Interviewer: A phenylalanine beside a proline in a loop marks this site on our target, a bacterial GAF domain-containing protein.

The target is: MIDEQSLSFRRIPLYERLYTQLDELISLKSPNLIAGMATMAALLHAKLSHHFWTGFYFVAGEDELHVGPYQGSVACQILKGRGVCLACVRTGEPVIVPDVEAFPGHIACDSRSKSEIVIPLKKNGKVVAVLDIDSDKLAQFDAGDAEHLQKIVNLLIPLIESFPG

The starting 79-residue minibinder is: MSEEEKILDRFFKKAKEALKGEKVQPIYYTPDGSIIYRIEGYTVIFRWKDGKLTYELKGKKSNKELKKKLDEFVKEMNQ

Co-folded model of the target and the binder:
């Protein structure tokens, strides 16, 4: 299934430990979506190497996203009209960009960003937020990362209903 | 918003409708500008060639329904 020579294959044991830790922290102890997101961003950022930014953006309109909990350098507060995060909202699927310089309309909130993965958080089939992870190295993410990160992000789904809309 | 950005935004919106019901994970935007949709059992590679959208469908089994969806999608995008 997963290419054993891929970067994500090497990360499988870490993703499995992270899932178990986050399931306990978020499913049992997080009182709301913001706490869950903050906890998830902190743990992912601390444990995954080669990531300089890990964070969430909330869907705030048809073509607008607002920064949520994050770790790393100061981020763009608003993403509008373009970018990889908006592409994830449009498609409703994980989006992988091996080289952000090649992506039309990439928003360079930090000049160190070279590759990016964005994972949707959905409520009833509709994207309400995205997890965005940026690396300062090219081609750092693949389908295995998307699969495992999606399982992790989905731990937040029960908390969406506890956040007043 | 540049013309390229508008084309890409339209592509993602229309592809979502055309591939409704397909289990996609993930989507790649590659350095050469191709867009790859990983669908369970299949891979679809979209490319712009001479200003027109084309695709290649890879998979072990024939899927006439998916091919029909893709043919219709590309025809719509190129009108």
């Amino acid at each position: 299934m997963i290419d054993e020579q891929s970067l994500s294959f090497r990360r499988i044991p870490l993703y499995e430990r992270l899932y178990t830790q986050l399931d306990e922290l978020i499913s049992l102890k997080s009182p709301n979506l913001i706490a869950g997101m903050a906890t998830m961003a902190a743990l992912l950022h601390a444990k995954l190497s080669h990531h300089f930014w890990t964070g969430f953006y909330f869907v705030a309109g048809e073509d607008e996203l607002h920064v949520g909990p994050y770790q790393g350098s100061v981020a763009c507060q608003i993403l509008k009209g373009r970018g990889v995060c908006l592409a994830c909202v449009r498609t409703g699927e994980p989006v992988i960009v091996p080289d952000v310089e090649a992506f039309p309309g990439h928003i360079a909130c930090d000049s160190r960003s070279k590759s990016e993965i964005v994972i949707p958080l959905k409520k009833n089939g509709k994207v309400v937020a995205v997890l965005d992870i940026d690396s300062d190295k090219l081609a750092q993410f693949d389908a295995g990362d998307a699969e495992h990160l999606q399982k992790i992000v989905n731990l937040l789904i029960p908390l969406i209903e506890s956040f007043p809309g | 918003m540049s013309e390229e950005e508008k084309i890409l935004d339209r592509f993602f919106k229309k592809a979502k409708e055309a591939l409704k019901g397909e289990k996609v994970q993930p989507i790649y935007y590659t350095p050469d500008g191709s867009i790859i949709y990983r669908i369970e059992g299949y891979t679809v590679i979209f490319r712009w060639k001479d200003g027109k959208l084309t695709y290649e469908l890879k998979g072990k089994k024939s899927n006439k329904e998916l091919k029909k969806k893709l043919d219709e999608f590309v025809k719509e995008m190129n009108q």

How do they meet?

Designer: That is the target's Phe103, next to Pro104. The binder's first helix lies against them, and its first strand pairs with the target's backbone at Pro94 and Ile96. Every structure and outcome here comes from computation, not experiment.

Interviewer: The first trial makes Glu5→Asp in that binder helix and Tyr28→Glu in that strand. What happens?

Designer: Glu5 touches target Pro104 and Gly105; Tyr28 touches Ile96 and Asp142 and hydrogen-bonds to the Ala143 backbone. The predicted effect is negative. Asp5 shifts to target Arg82, while Glu28 meets Ile96 and Pro98 without the hydrogen bond. Either loss could matter.

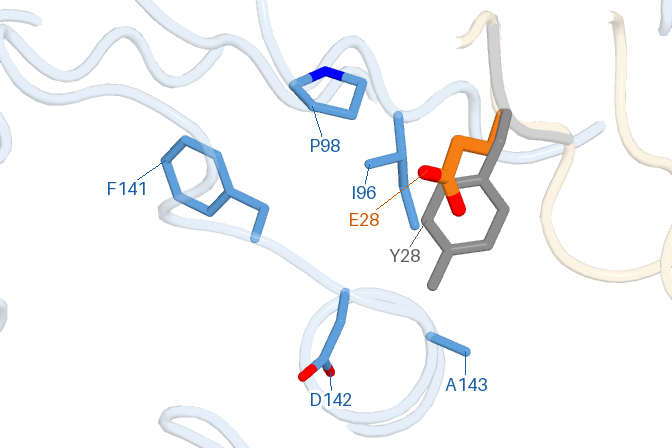
Binder Tyr28→Glu near target Ile96, Pro98 and Ala143, with the old side chain gray, the new orange and target residues blue. Each close-up shows one of several predicted models, with close polar atoms joined by dashes; the text goes by what most predictions agree on, which may be fewer bonds.

Interviewer: What about Val24→Leu and Tyr29→Phe?

Designer: Val24, just before the strand, touches target Glu93. Tyr29 pairs with the target's Ile96 backbone and rests against Ala102, Phe103 and Pro104. The predicted effect is strongly negative. No reliable pose emerges; the missing hydroxyl or bulkier leucine might be responsible.

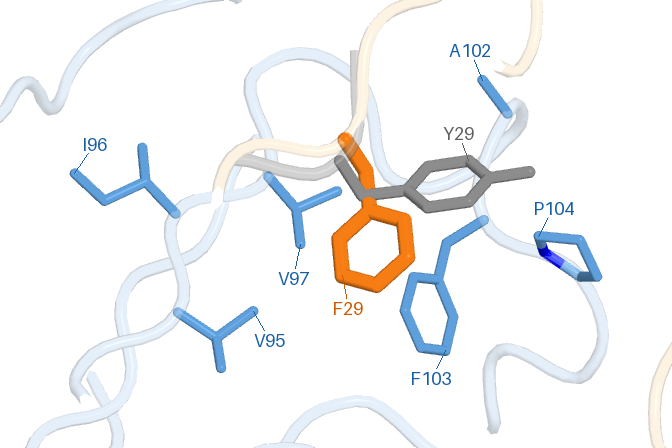
Tyr29→Phe beside target Ile96, Phe103 and Pro104.

Interviewer: And Tyr28→Glu with Asp50→Asn?

Designer: Tyr28 has its original contacts, while Asp50, in a loop, has no steady ones. The predicted effect is positive, and this becomes the parent, the design that further substitutions build on. Glu28 touches target Ile96 and Pro98; Asn50 stays uninvolved. Neither is tested alone, but this suggests Asp5 is the liability in the first trial.

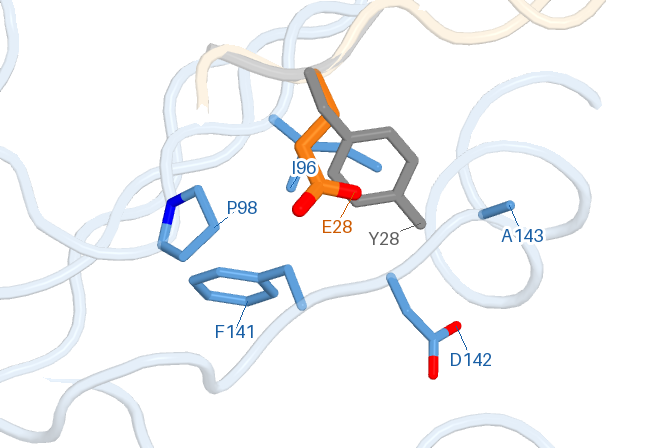
Tyr28→Glu with target Ile96, Pro98 and Asp142.

Interviewer: How do Val24→Lys and Pro31→Tyr fare?

Designer: Val24 meets target Glu93, and Pro31, just past the strand, meets Pro98 and Asp99. Their predicted effect is very negative. Both replacements keep those partners, but binder Gln25 leaves target Pro94. Perhaps proline's rigidity helps seat the strand.

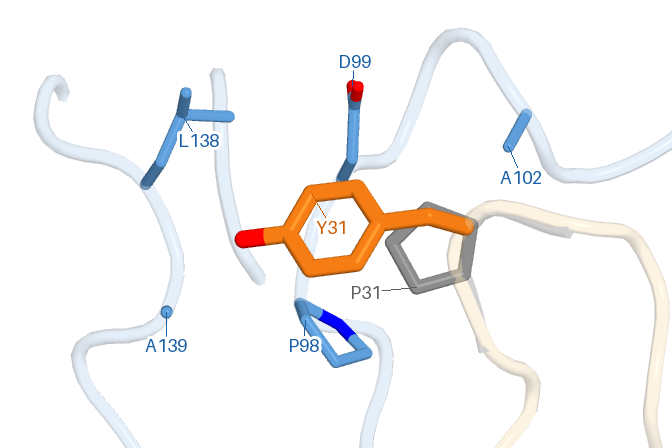
Pro31→Tyr near target Pro98 and Asp99.

Interviewer: In the helix, Glu4→Asp and Lys16→Tyr?

Designer: The originals touch target Pro104 and Thr91, respectively. A large negative effect is predicted. Both contacts persist, so they don't explain it.

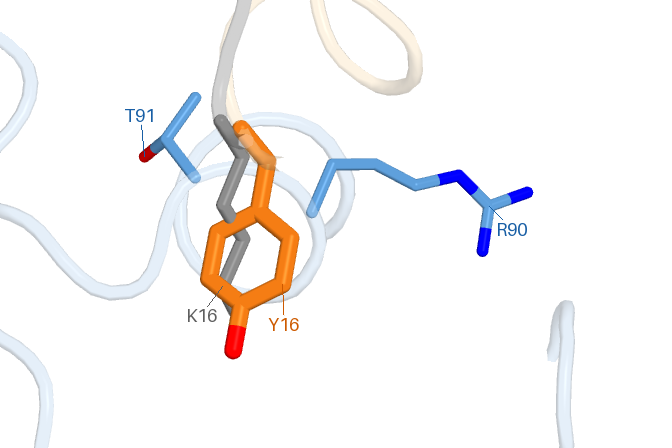
Lys16→Tyr beside target Arg90 and Thr91.

Interviewer: What comes of Leu8→Met with Gln25→Leu?

Designer: Leu8, in the helix, sits against target Phe103 and Pro104; Gln25, in the strand, against Pro94. The predicted effect is sharply negative. Met8 keeps only Pro104, and Leu25 merely grazes target Glu93. Losing hydrophobic contact with Phe103 is a plausible cost.

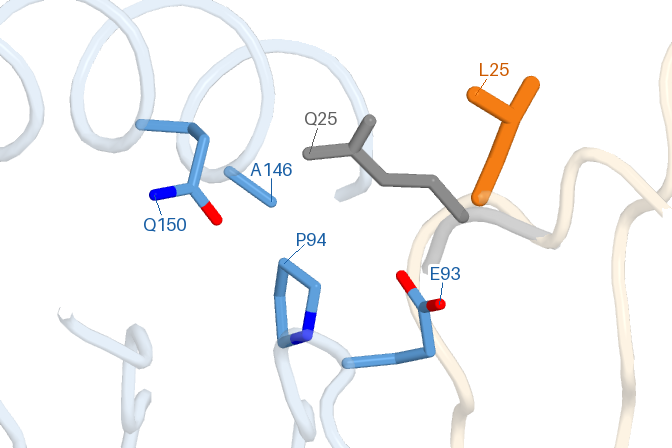
Gln25→Leu near target Glu93 and Pro94.

Interviewer: And Glu5→Leu with Glu28→Asp?

Designer: Glu5 lies along target Pro104 and Gly105, Glu28 along Ile96 and Pro98. This pair has a strongly negative predicted effect. The binder cannot be placed reliably; both positions may prefer a longer polar side chain.

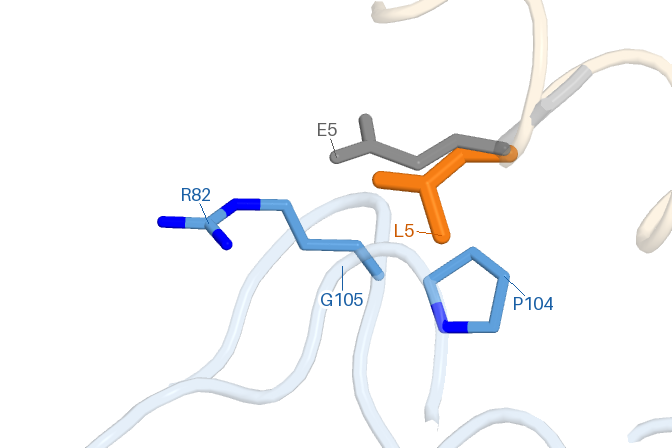
Glu5→Leu, laid onto the parent's pose, near target Arg82, Pro104 and Gly105.

Interviewer: What about Glu5→Asp and Lys13→Met?

Designer: Glu5 touches that same target loop, and the helix's Lys13 lies against target Arg90, a like charge. The predicted effect is markedly negative. Met13 keeps the contact without the repulsion, but Asp5 again shifts to target Arg82. Aspartate may be too short to reach the loop.

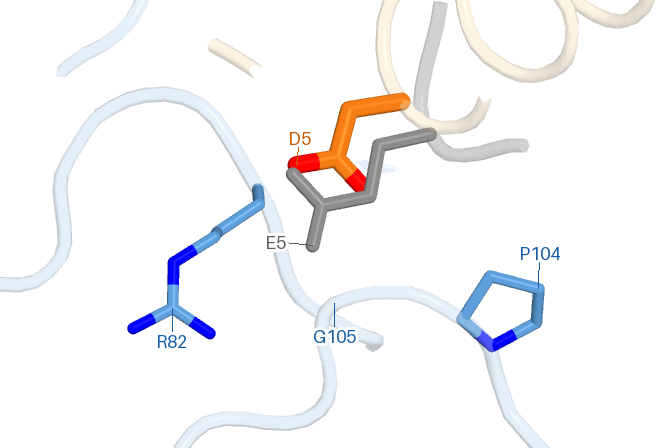
Glu5→Asp among target Arg82, Pro104 and Gly105.

Interviewer: Suppose we take Val24→Glu and Tyr29→Glu?

Designer: Val24 touches target Glu93, and the parent's Tyr29 covers Phe103 and Pro104. The effect is predicted to be very negative. There is no dependable pose, possibly because one new carboxylate would face another acid and the other a hydrophobic patch.

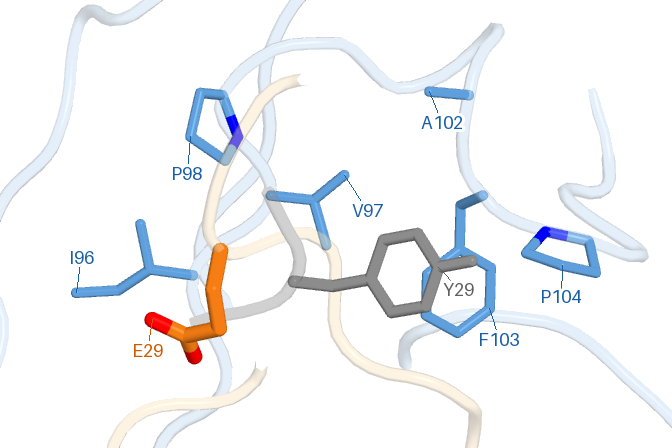
Tyr29→Glu, laid onto the parent's pose, near target Phe103 and Pro104.

Interviewer: And Lys13→Glu with Tyr29→Leu?

Designer: Lys13 adjoins target Arg90, and Tyr29 that same patch. Again the predicted effect is strongly negative. The placement is uncertain, but any attraction to Arg90 apparently fails to offset replacing the ring.

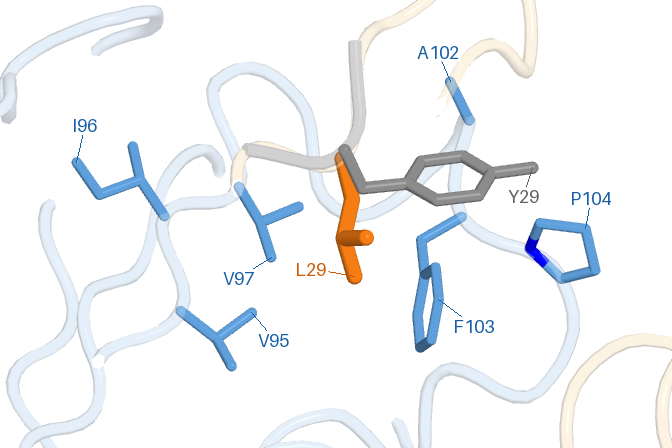
Tyr29→Leu beside target Ile96, Phe103 and Pro104.

Interviewer: What do Gln25→Tyr and Tyr29→Trp do?

Designer: Gln25 rests on target Pro94, Tyr29 on Phe103 and Pro104. The predicted effect is large and negative. No convincing complex forms, hinting that an aromatic ring alone is insufficient at 29, though Tyr25 could contribute.

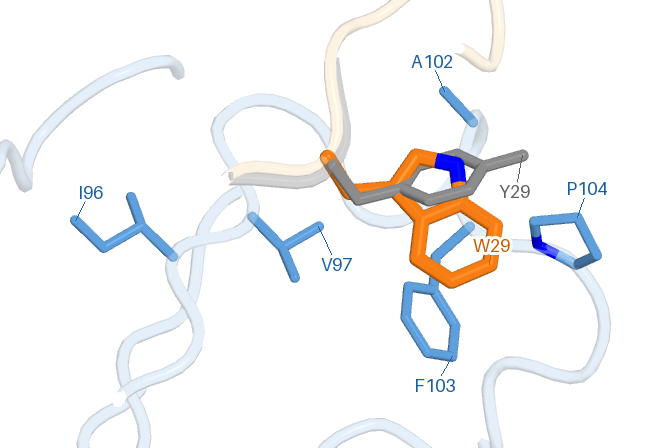
Tyr29→Trp near target Ala102, Phe103 and Pro104.

Interviewer: How about Leu8→Val and Pro31→Tyr?

Designer: Leu8 spans target Phe103 and Pro104; Pro31 meets Pro98 and Asp99. A heavily negative effect is predicted. Val8 loses Phe103, although binder Phe12 picks it up, and Tyr31 only brushes target Asp99 and Ala102. Both replacements seem to fit less snugly.

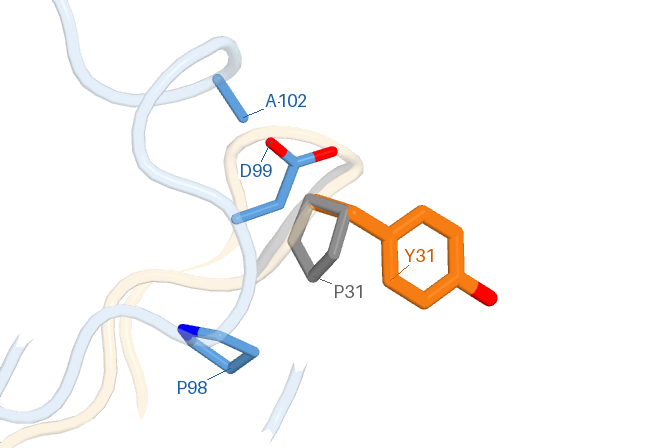
Pro31→Tyr with target Pro98, Asp99 and Ala102.

Interviewer: And Met1→Tyr with Ile27→Met?

Designer: The terminal Met1 touches target Gly81. Ile27, mid-strand, touches Thr91 and Glu93 and makes backbone hydrogen bonds with Pro94 and Ile96. The predicted effect is strongly negative. Tyr1 adds target Arg82; Met27 keeps the backbone bonds but trades its side-chain partners for Val95. Isoleucine's branched shape may suit this strand better.

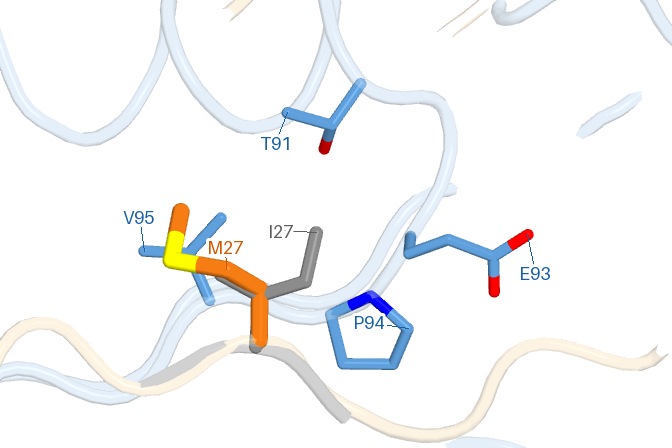
Ile27→Met among target Thr91, Glu93 and Val95.

Interviewer: What follows from Phe12→Leu and Tyr37→Ser?

Designer: Phe12 presses against Ala87 and Thr91 on a target helix, while Tyr37, in the binder's second strand, skims Thr91. Together their predicted effect is very negative. The pose is unresolved; removing both rings might hollow out the interface or the binder itself.

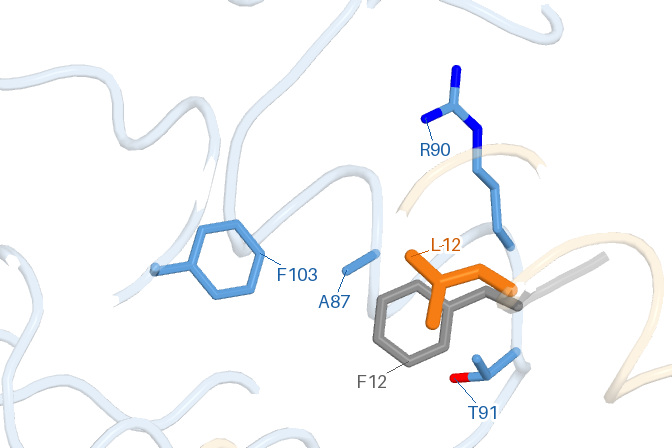
Phe12→Leu near target Ala87, Thr91 and Phe103.

Interviewer: And Gln25→Leu with Pro26→Ser?

Designer: Both originals touch target Pro94, and Pro26 also reaches Ile96, Ala143 and Ala146. Here the predicted effect is positive, so both join the parent. The new residues only graze those partners, but binder Lys16 gains a hydrogen bond to the target's Arg90 backbone, Glu5 gains one to Gly105, and Lys13 leaves Arg90. Removing a strand proline may let the binder settle differently, though serine isn't tested alone.

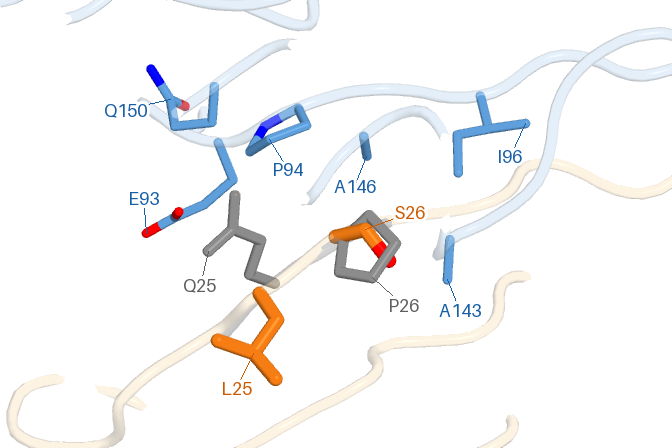
Gln25→Leu and Pro26→Ser near target Pro94, Ile96, Ala143 and Ala146.

Interviewer: How does the parent respond to Glu28→Gly and Tyr29→Trp?

Designer: Glu28 lies over target Ile96 and Pro98, and Tyr29 still covers Phe103 and Pro104. The predicted effect is strongly negative. No trustworthy pose appears. Glycine may loosen the strand, and tryptophan may again fit poorly in tyrosine's place.

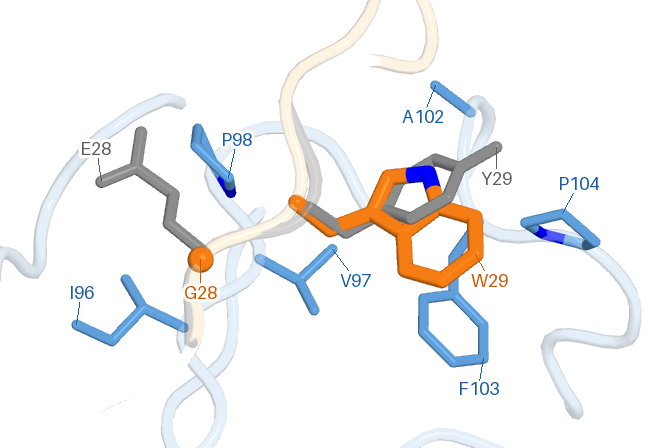
Glu28→Gly and Tyr29→Trp near target Ile96, Pro98, Phe103 and Pro104.

Interviewer: What about Glu5→Lys and Ile27→Phe?

Designer: Glu5 now holds the target's Gly105 backbone and forms a salt bridge with Arg82; Ile27 still touches Thr91 and Glu93. The predicted effect is steeply negative. Phe27 keeps those contacts and adds target Val95. Lys5 bonds to the target's Gly81 backbone but loses the salt bridge and nears Arg90, so charge reversal is a likely cost.

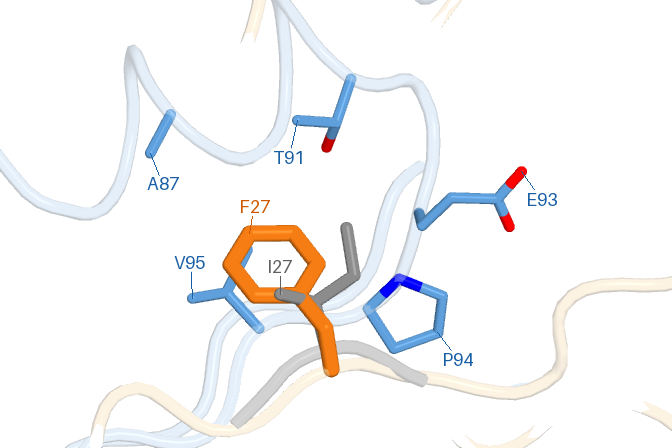
Ile27→Phe among target Thr91, Glu93 and Val95.

Interviewer: And Val24→Ile with Glu28→Gln?

Designer: Val24 touches target Glu93, and Glu28 touches Ile96 and Pro98. The predicted effect is roughly neutral, and the parent stays as it is. Both replacements keep the same partners. Isoleucine branches like valine and glutamine is as long as glutamate, which suggests that shape matters more than charge at 28.

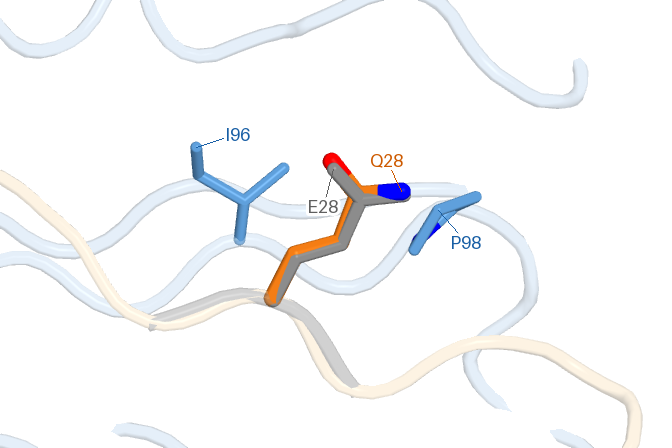
Glu28→Gln beside target Ile96 and Pro98.

Interviewer: Which design comes out best overall?

Designer: The one carrying Gln25→Leu, Pro26→Ser, Tyr28→Glu and Asp50→Asn. Against the start, their combined predicted effect is strongly positive, and the interface is modelled with confidence.

Its sequence is: MSEEEKILDRFFKKAKEALKGEKVLSIEYTPDGSIIYRIEGYTVIFRWKNGKLTYELKGKKSNKELKKKLDEFVKEMNQ

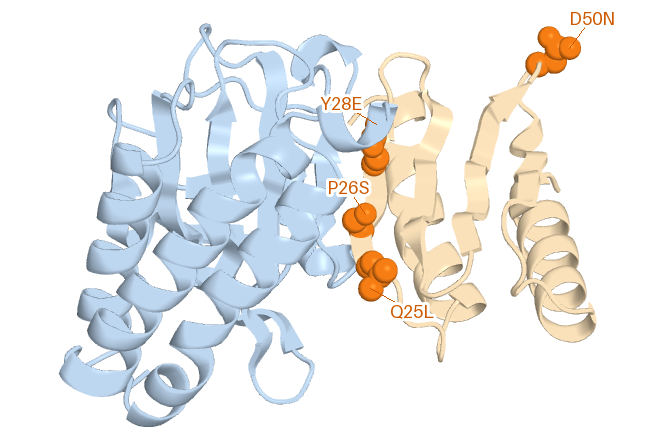
The whole final complex, with the target pale blue, the binder pale orange and the side chains that differ from the start as orange spheres.

Interviewer: So what does this target want from a binder?

Designer: The predictions favor a strand and a helix working together. In the binder's strand, positions 27 and 29 supply the backbone pairing with target Pro94 and Ile96. The preferred side chains are a branched isoleucine at 27, a long polar glutamate or glutamine at 28, and tyrosine at 29 against target Phe103 and Pro104. Around them sit valine or isoleucine at 24, the Leu25 and Ser26 pair, and proline at 31.

In the binder's helix, the predictions favor hydrophobic Leu8 on target Phe103 and aromatic Phe12 on target Ala87 and Thr91. The binder's acidic Glu5 and Asp9 form salt bridges with target Arg82 and Arg90, and its Lys16 reaches the Arg90 backbone.

They disfavor replacing Tyr29, even with another aromatic, changing Glu5's length or charge, shortening the side chain at 28, and giving up Leu8's contact with target Phe103. Because the substitutions all come in pairs, each preference at a single position remains an inference.